Engineer: The target is the transcriptional activator FeaR from Klebsiella pneumoniae.

Target sequence: MRPVLHQRDPAPSRREKQFQKIIALIDASIQSEHLRPEWLASETGMSVRSLYRLFADQGLVVAQYIKNRRLDLCAQALQNVHDDEKLAGIGYRWGFSDHSHFSTAFKQRFGVTPGEYRKRCR

Starting antibody Fv: VH: QVQLVQSGAEVKKPGASVKVSCKASGYTFTDDLFEWVRQAPRQGLEWMGEILTYDAYTRLNQKFKDRVTMTRDTSTSTVYMELSSLRSEDTAVYYCARYIIRANEFYWGQGTLVTVSS VL: DIVMTQTPLSLSVTPGQPASISCRSSQSLETSDGYSALYWYLHKPGQPPQLLIYEASNRASGVPDRFSGSGSGTDFTLKISRVEAEDVGVYYCMQDSRSPYTFGGGTKVEIK

Backbone model:
Amino acid sequence: MRPVLHQRDPAPSRREKQFQKIIALIDASIQSEHLRPEWLASETGMSVRSLYRLFADQGLVVAQYIKNRRLDLCAQALQNVHDDEKLAGIGYRWGFSDHSHFSTAFKQRFGVTPGEYRKRCR
Amino acid sequence: QVQLVQSGAEVKKPGASVKVSCKASGYTFTDDLFEWVRQAPRQGLEWMGEILTYDAYTRLNQKFKDRVTMTRDTSTSTVYMELSSLRSEDTAVYYCARYIIRANEFYWGQGTLVTVSS
Amino acid sequence: DIVMTQTPLSLSVTPGQPASISCRSSQSLETSDGYSALYWYLHKPGQPPQLLIYEASNRASGVPDRFSGSGSGTDFTLKISRVEAEDVGVYYCMQDSRSPYTFGGGTKVEIK
């Protein structure tokens, strides 16, 4: 039987498939304050060390990736001109448990406070 | 070059607490897993817990749950392990070990002897 | 807790001869990303433990190629192709598949 060659990208490796599964799980769980690296490792059948290594192969730290993903979603929410939601409410909606921590982390990532960011979008 | 330098030996009485430090150098101190492992005289190695330096999150061996606290100080690149309510069975050499995530590299401190005696 | 059982408990080797150490875990150490959560350490007298092998078969930086690890599932082996005087010490296997992380009981390697 001659193999059939397809003109498409090679199939993802087992590690690449696992990485994409984990990314999908992060996105599905992003609003939960329980989303943490150790929970993620447990849910996906990995050791904590192997989870950190999997992300390191992509140039990422998993804890930092989750935080940055939440901040990006907060920034998207701040761009919504219909949004009268308080700044603390946006942080809490996207998994931050502390308003002060949210504001500090947001400024560290975007260079401006959440309030300044929203002001620029209007 | 990476080094882990632990605090010096300590002699404690039963019921006291001990806080062992582990100062790291050589890599940025924000993306590492630190493990604490001990060895009692003529016994094997025993894992006590770990701390992620990024956000100070810990996972602790259930055996020690109420007696051990792990912390870190990013300004001094130091992790700490504090063991309270000491017993004679806690006499051991305490090691810190560092997994540098970005480098996939593992390092051990020199060990700290803690002696608990009346 | 995952119990790690090492054999033999001690090993007396003529210099230049091979040595083999077995580690068996009470549960599978395989991870969903396709490696084994199994590590080998050497604890020499007066020194901290030294990592030799990570993920069952990968040599740590600076470890001579006479050390090799193999195995999967619950059965793992450390081999030293030619034992040298500097290899004396206690060898431990360790798992980080599940908390608490656990070590084997150790294998003391001595030179005859």
């Amino acid at each position: 039987m001659r193999p059939v060659l397809h003109q498409r990208d090679p199939a993802p490796s087992r590690r690449e498939k696992q990485f994409q599964k984990i990314i999908a799980l992060i996105d599905a769980s992003i609003q939960s304050e329980h989303l943490r690296p150790e929970w993620l490792a447990s849910e996906t059948g990995m050791s904590v060390r192997s989870l950190y290594r999997l992300f390191a192969d992509q140039g990422l730290v998993v804890a930092q990736y989750i935080k940055n993903r939440r901040l990006d979603l907060c920034a998207q929410a701040l761009q919504n001109v219909h949004d009268d939601e308080k700044l603390a409410g946006i942080g809490y909606r996207w998994g931050f448990s502390d308003h002060s921590h949210f504001s500090t982390a947001f400024k560290q990532r975007f260079g401006v406070t959440p309030g300044e960011y929203r002001k620029r979008c209007r | 070059q990476v080094q882990l330098v632990q605090s010096g030996a300590e002699v404690k009485k039963p019921g006291a607490s001990v806080k062992v430090s582990c100062k790291a150098s050589g890599y940025t101190f924000t993306d590492d897993l630190f493990e604490w492992v001990r060895q009692a005289p003529r016994q094997g190695l025993e894992w006590m817990g770990e701390i992620l330096t990024y956000d100070a999150y810990t996972r602790l061996n259930q055996k020690f749950k109420d007696r051990v606290t792990m912390t870190r100080d990013t300004s001094t690149s130091t992790v700490y392990m504090e063991l309270s309510s000491l017993r004679s069975e806690d006499t051991a050499v305490y090691y810190c070990a560092r997994y540098i995530i970005r480098a996939n590299e593992f390092y051990w401190g020199q060990g700290t002897l803690v002696t608990v005696s009346s | 807790d995952i119990v790690m059982t090492q054999t033999p408990l001690s090993l007396s080797v003529t210099p230049g001869q091979p040595a083999s150490i077995s580690c068996r875990s009470s549960q599978s150490l395989e991870t969903s990303d396709g490696y084994s959560a199994l590590y080998w350490y050497l604890h020499k007298p007066g020194q901290p433990p030294q990592l030799l092998i990570y993920e069952a078969s990968n040599r740590a930086s600076g470890v001579p190629d006479r050390f090799s690890g193999s195995g999967s599932g619950t059965d793992f082996t450390l081999k030293i192709s030619r034992v040298e005087a500097e290899d004396v010490g206690v060898y431990y296997c360790m798992q980080d598949s599940r908390s608490p992380y656990t070590f084997g009981g150790g294998t003391k390697v001595e030179i005859k």

Analyst: All structures and binding effects here are computed estimates that still need experimental confirmation.

Engineer: Numbering each chain sequentially, what does glycine in place of light Ser32 do?

Analyst: The serine hydrogen-bonds to target Gln18 and the backbone of target Thr44 and Gly45. Predicted affinity decreases, so the starting design remains the template. The glycine cannot be placed reliably; its flexibility may loosen a loop that pairs with the target's backbone.

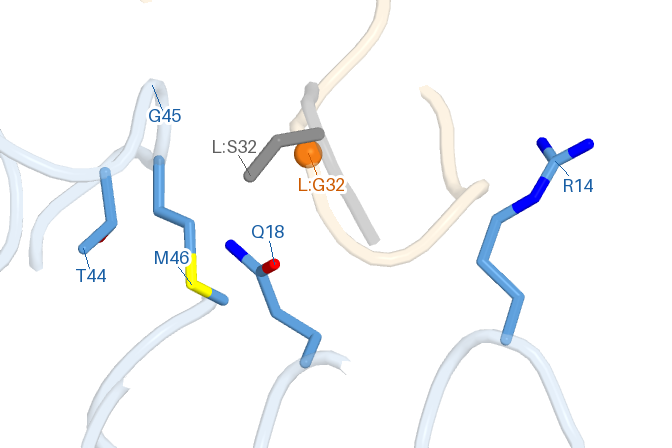
Glycine (orange) in place of light Ser32 (gray), with target Gln18, Thr44 and Gly45 (blue). Each close-up shows one of several predicted models, with close polar atoms joined by dashes; the text follows the consensus of the predictions, so the two can differ.

Engineer: And aspartate in place of heavy Glu35?

Analyst: The glutamate forms a salt bridge with target Arg49. This variant comes out ahead in the prediction and becomes the template. Aspartate keeps the bridge and heavy Glu50 joins in, so the shorter acid may seat the arginine better among the negative charges.

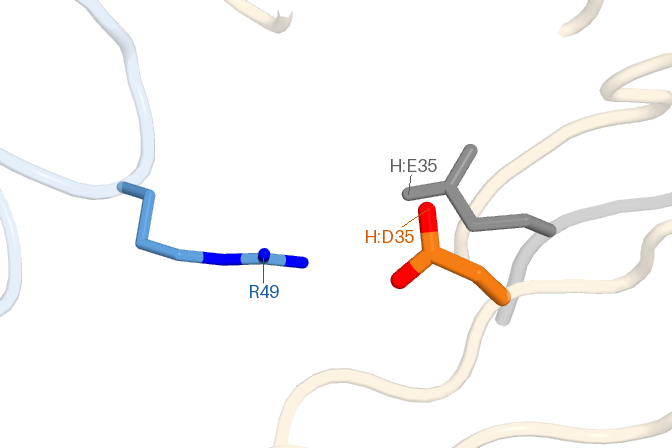
Aspartate in place of heavy Glu35, with target Arg49.

Engineer: What about tyrosine in place of heavy Leu52?

Analyst: The leucine rests against the target's own Tyr52, on a helix. Predicted affinity increases greatly, and the substitution is carried forward. The new tyrosine keeps that contact, while heavy Tyr54 gains target Val61. An aromatic ring probably fits this surface better than a branched side chain.

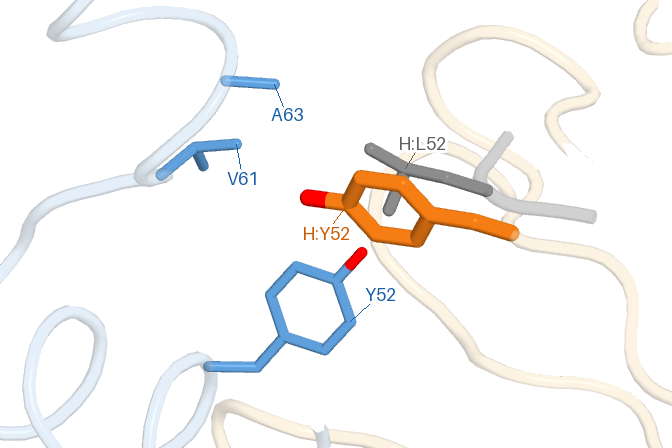
Tyrosine in place of heavy Leu52, with target Tyr52, Val61 and Ala63.

Engineer: Suppose asparagine in place of heavy Asp31 comes with histidine in place of light Ser32?

Analyst: The aspartate lies against target Val61, and the serine hydrogen-bonds to target Arg14, Gln18, Thr44 and Gly45. The pair underperforms badly in silico. Asparagine keeps its contact, but histidine loses the bonds to target Arg14 and Gln18. Light Asp33 also loses its salt bridge to target Arg15, although the loop gains bonds to target Ser47 and Ser50. The rearranged light loop may be responsible, but neither substitution is isolated.

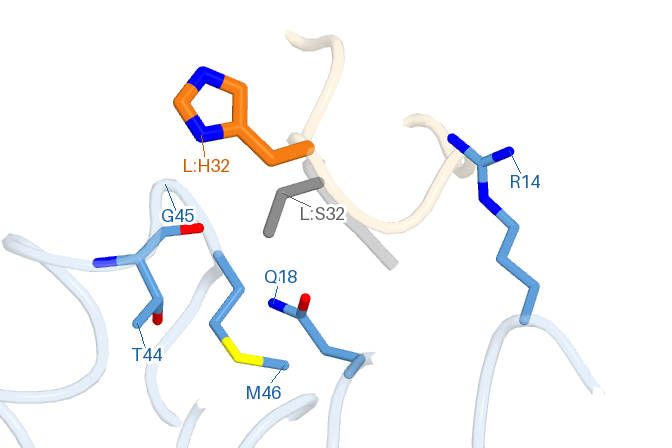
Histidine in place of light Ser32, with target Arg14, Gln18, Thr44 and Gly45.

Engineer: How does alanine in place of heavy Arg102 fare?

Analyst: The arginine only grazes target Ala56. Predicted binding is essentially unchanged, and the template stays. Alanine just brushes target Arg53, suggesting that this side chain contributes little.

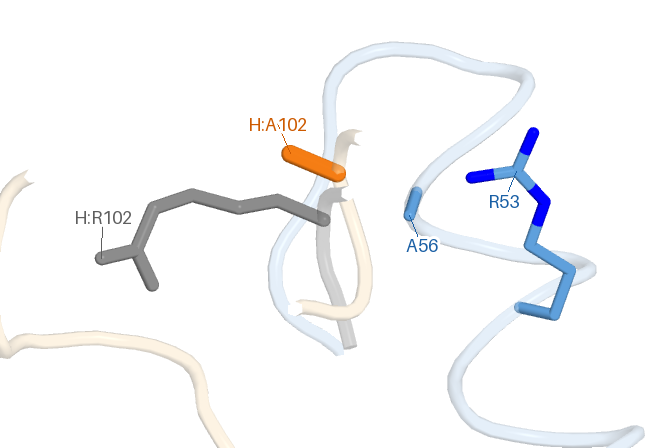
Alanine in place of heavy Arg102, with target Arg53 and Ala56.

Engineer: And tryptophan in place of heavy Tyr99?

Analyst: The tyrosine leans on target Arg49 and hydrogen-bonds to target Arg53. The variant comes out level in the prediction and is not kept. Tryptophan contacts target Arg49, Tyr52 and Arg53, so broader packing may offset the missing bond.

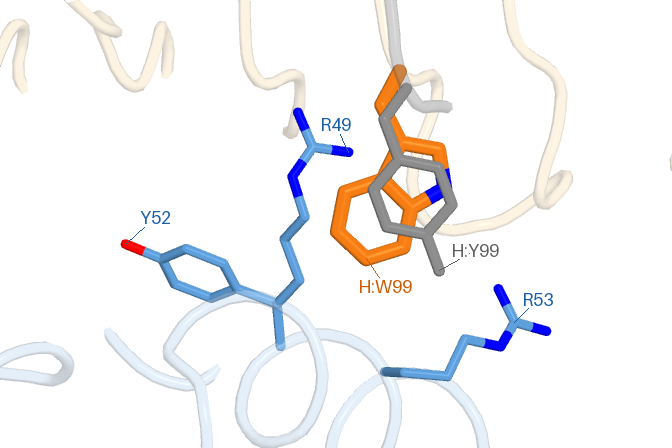
Tryptophan in place of heavy Tyr99, with target Arg49, Tyr52 and Arg53.

Engineer: What happens with leucine in place of heavy Asp55?

Analyst: The aspartate makes a salt bridge with Arg36, in a target loop. Leucine is predicted to destabilize the complex. It settles against target Ala63, and heavy Tyr57 reaches target Pro37, but the added packing apparently cannot replace the charge pair.

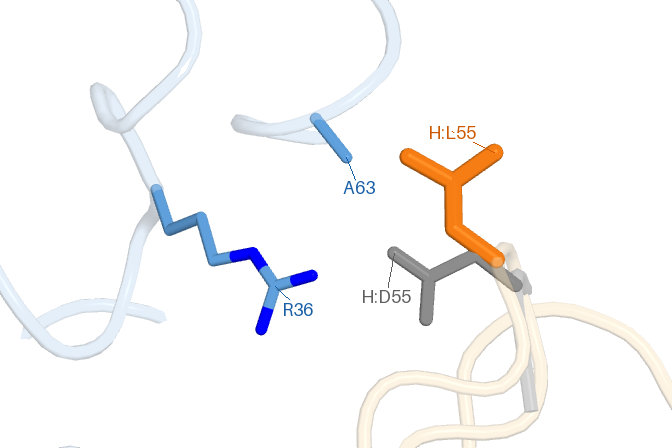
Leucine in place of heavy Asp55, with target Arg36 and Ala63.

Engineer: What about glutamate in place of light Ser32, with its bonds to target Arg14, Gln18, Thr44 and Gly45?

Analyst: Predicted affinity holds steady, and serine stays. Glutamate keeps only the backbone bonds to target Arg14 and Gly45, and still lies against that glycine. The serine's hydroxyl therefore seems dispensable, and loop shape may matter more.

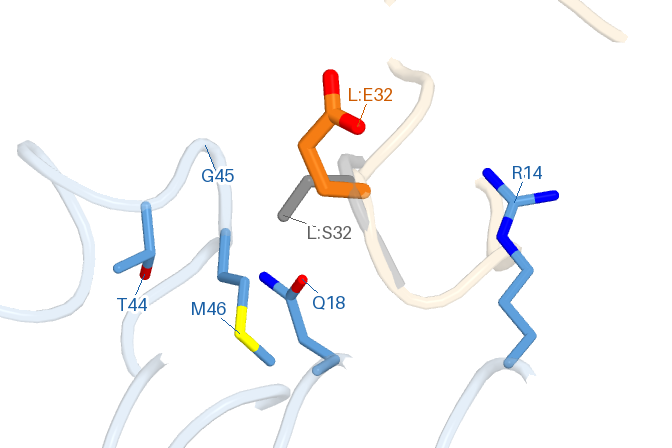
Glutamate in place of light Ser32, with target Arg14, Gln18 and Gly45.

Engineer: And phenylalanine in place of light Gly34?

Analyst: The glycine scarcely reaches target Arg14. The variant matches the template in silico and is set aside. The ring lies against that arginine, but light Ser32 loses its backbone bond to it, perhaps an even trade.

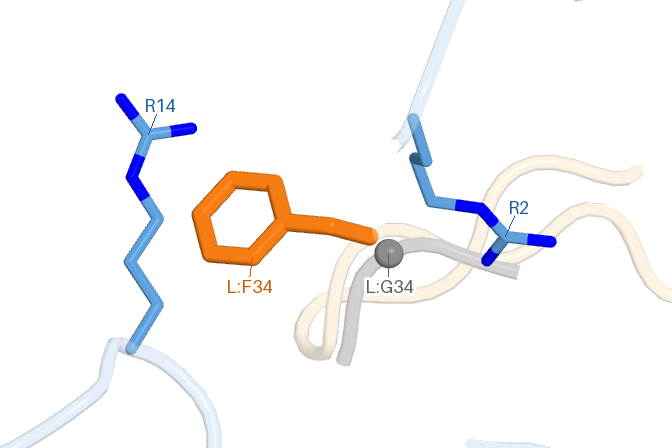
Phenylalanine in place of light Gly34, with target Arg2 and Arg14.

Engineer: What does threonine in place of light Asp33 do?

Analyst: The aspartate forms a salt bridge with target Arg15 and contacts target Gln18 and Met46. Predicted binding is about the same, so the template stands. Threonine retains only target Gln18, while light Thr31 takes up target Met46. This bridge appears to be expendable.

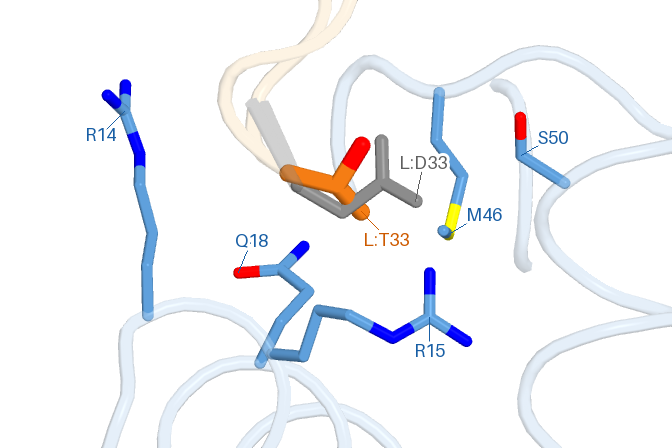
Threonine in place of light Asp33, with target Arg15, Gln18 and Met46.

Engineer: How about lysine in place of heavy Tyr99, plus leucine in place of light Gly34?

Analyst: The tyrosine engages target Arg49 and Arg53, and the glycine skims target Arg14. Together the substitutions come out behind in the prediction. Lysine hardly meets target Arg49, leucine rests on target Arg14, and the light loop shifts its contacts, gaining target Arg53 and Asp57 but losing the bridge to target Arg15. Trading a ring for a positive charge beside arginines is a plausible cause, though the effects cannot be separated.

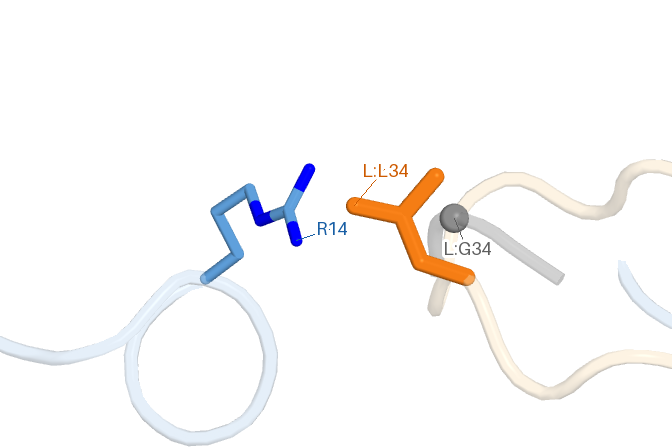
Leucine in place of light Gly34, with target Arg14.

Engineer: And histidine in place of heavy Tyr52, with asparagine in place of light Tyr35?

Analyst: Those tyrosines contact target Tyr52 and Arg15, respectively. Predicted affinity barely moves, and the pair is not adopted. Histidine keeps the ring contact, consistent with an aromatic preference, while asparagine only brushes target Arg15. Heavy Tyr57 gains a hydrogen bond to target Glu38, possibly offsetting the loss of heavy Asp55's salt bridge.

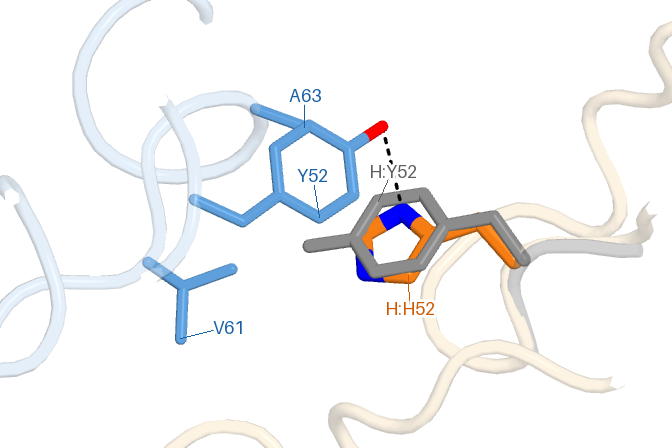
Histidine in place of heavy Tyr52, with target Tyr52, Val61 and Ala63.

Engineer: What follows from arginine in place of heavy Tyr57?

Analyst: The tyrosine sits against target Arg36. Predicted binding is reduced. The new arginine brings a like charge close to that residue, and heavy Asp55's bridge to it disappears, so repulsion is the likely reason.

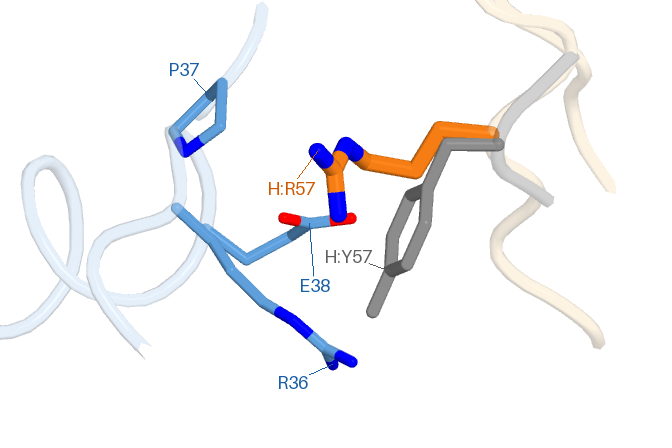
Arginine in place of heavy Tyr57, with target Arg36, Pro37 and Glu38.

Engineer: And glutamine in place of light Thr31?

Analyst: The threonine lightly touches target Arg14, Gly45, Met46 and Ser47. In silico it is a tie, leaving the template as it is. Glutamine meets target Met46 and hydrogen-bonds to the backbone of target Ser47, but heavy Tyr99 loses its packing against target Arg49, which may cancel the gain.

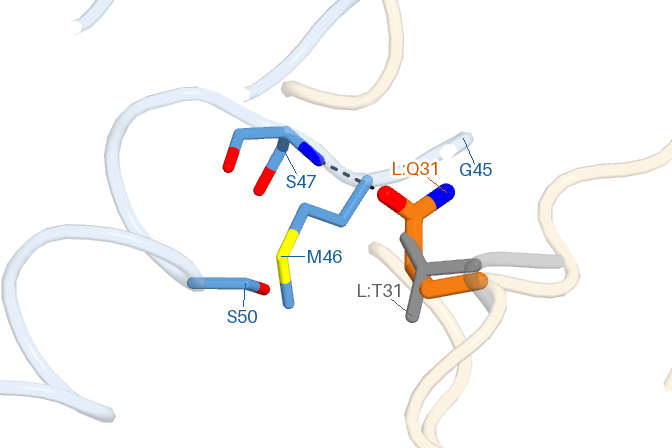
Glutamine in place of light Thr31, with target Met46 and Ser47.

Engineer: What about aspartate in place of light Met94?

Analyst: The methionine makes marginal contact with target Arg49. Predicted binding is effectively unchanged, and methionine stays. Aspartate finds no lasting partner on the target, suggesting that an acid needs the right geometry to benefit from a nearby arginine.

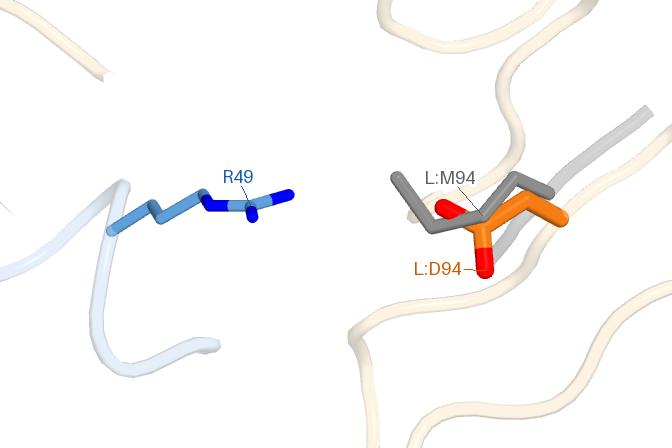
Aspartate in place of light Met94, with target Arg49.

Engineer: And methionine in place of light Thr31, with asparagine in place of light Tyr35?

Analyst: The threonine skims the target loop around Met46, and the tyrosine lies against target Arg15. This variant outperforms the template in silico, and both substitutions are kept. Methionine nestles against target Met46, asparagine grazes target Ser50 and Arg53, and light Glu55 gains a hydrogen bond to target Ser50. The salt bridges of heavy Glu50 and light Asp33 are lost. Hydrophobic contact between the methionines may help, but neither substitution can take the credit alone.

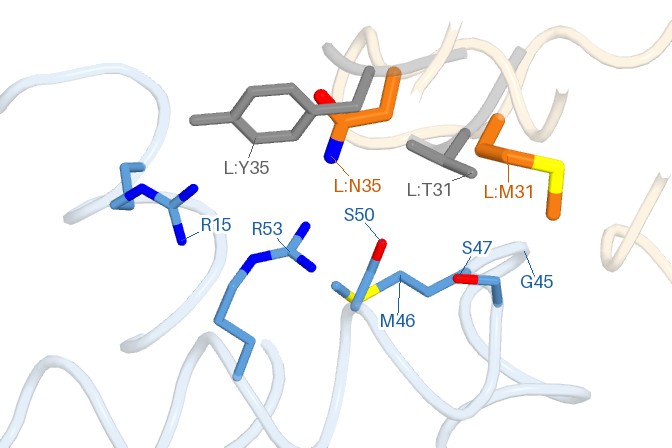
Methionine in place of light Thr31 and asparagine in place of light Tyr35, with target Arg15, Met46, Ser50 and Arg53.

Engineer: Which design ranks highest overall?

Analyst: That variant, which comes out far ahead of the start in the prediction and has a confidently modelled interface. It carries heavy Asp35 and Tyr52 with light Met31 and Asn35.

Final sequence: VH: QVQLVQSGAEVKKPGASVKVSCKASGYTFTDDLFDWVRQAPRQGLEWMGEIYTYDAYTRLNQKFKDRVTMTRDTSTSTVYMELSSLRSEDTAVYYCARYIIRANEFYWGQGTLVTVSS VL: DIVMTQTPLSLSVTPGQPASISCRSSQSLEMSDGNSALYWYLHKPGQPPQLLIYEASNRASGVPDRFSGSGSGTDFTLKISRVEAEDVGVYYCMQDSRSPYTFGGGTKVEIK

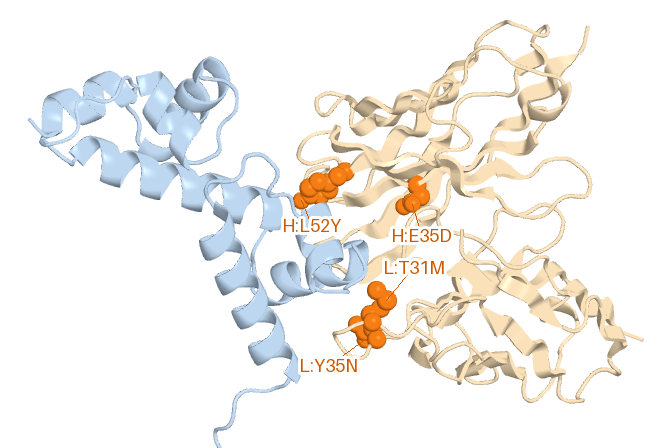
The final complex, with the target pale blue, the binder pale orange and side chains that differ from the start as orange spheres.

Engineer: So what does this target want from a binder?

Analyst: The predictions favor well-placed acids and aromatic rings around its arginines. Target Arg49 pairs with heavy Asp35 and light Asp96 and is flanked by heavy Tyr99 and Phe106. Target Arg53 pairs with light Glu55, and target Arg36 with heavy Asp55, supported by heavy Tyr57.

They also favor an aromatic residue at heavy 52, joining heavy Leu33 and Ile101 against target Tyr52. On the light chain, they favor backbone pairing between position 32 and target Gly45, and methionine at 31 together with asparagine at 35.

They disfavor glycine at light 32, leucine at heavy 55 and positive charge at heavy 57. Lysine at heavy 99 and histidine at light 32 are suspect too, though each appears only alongside another substitution. Extra contacts alone often leave predicted binding unchanged.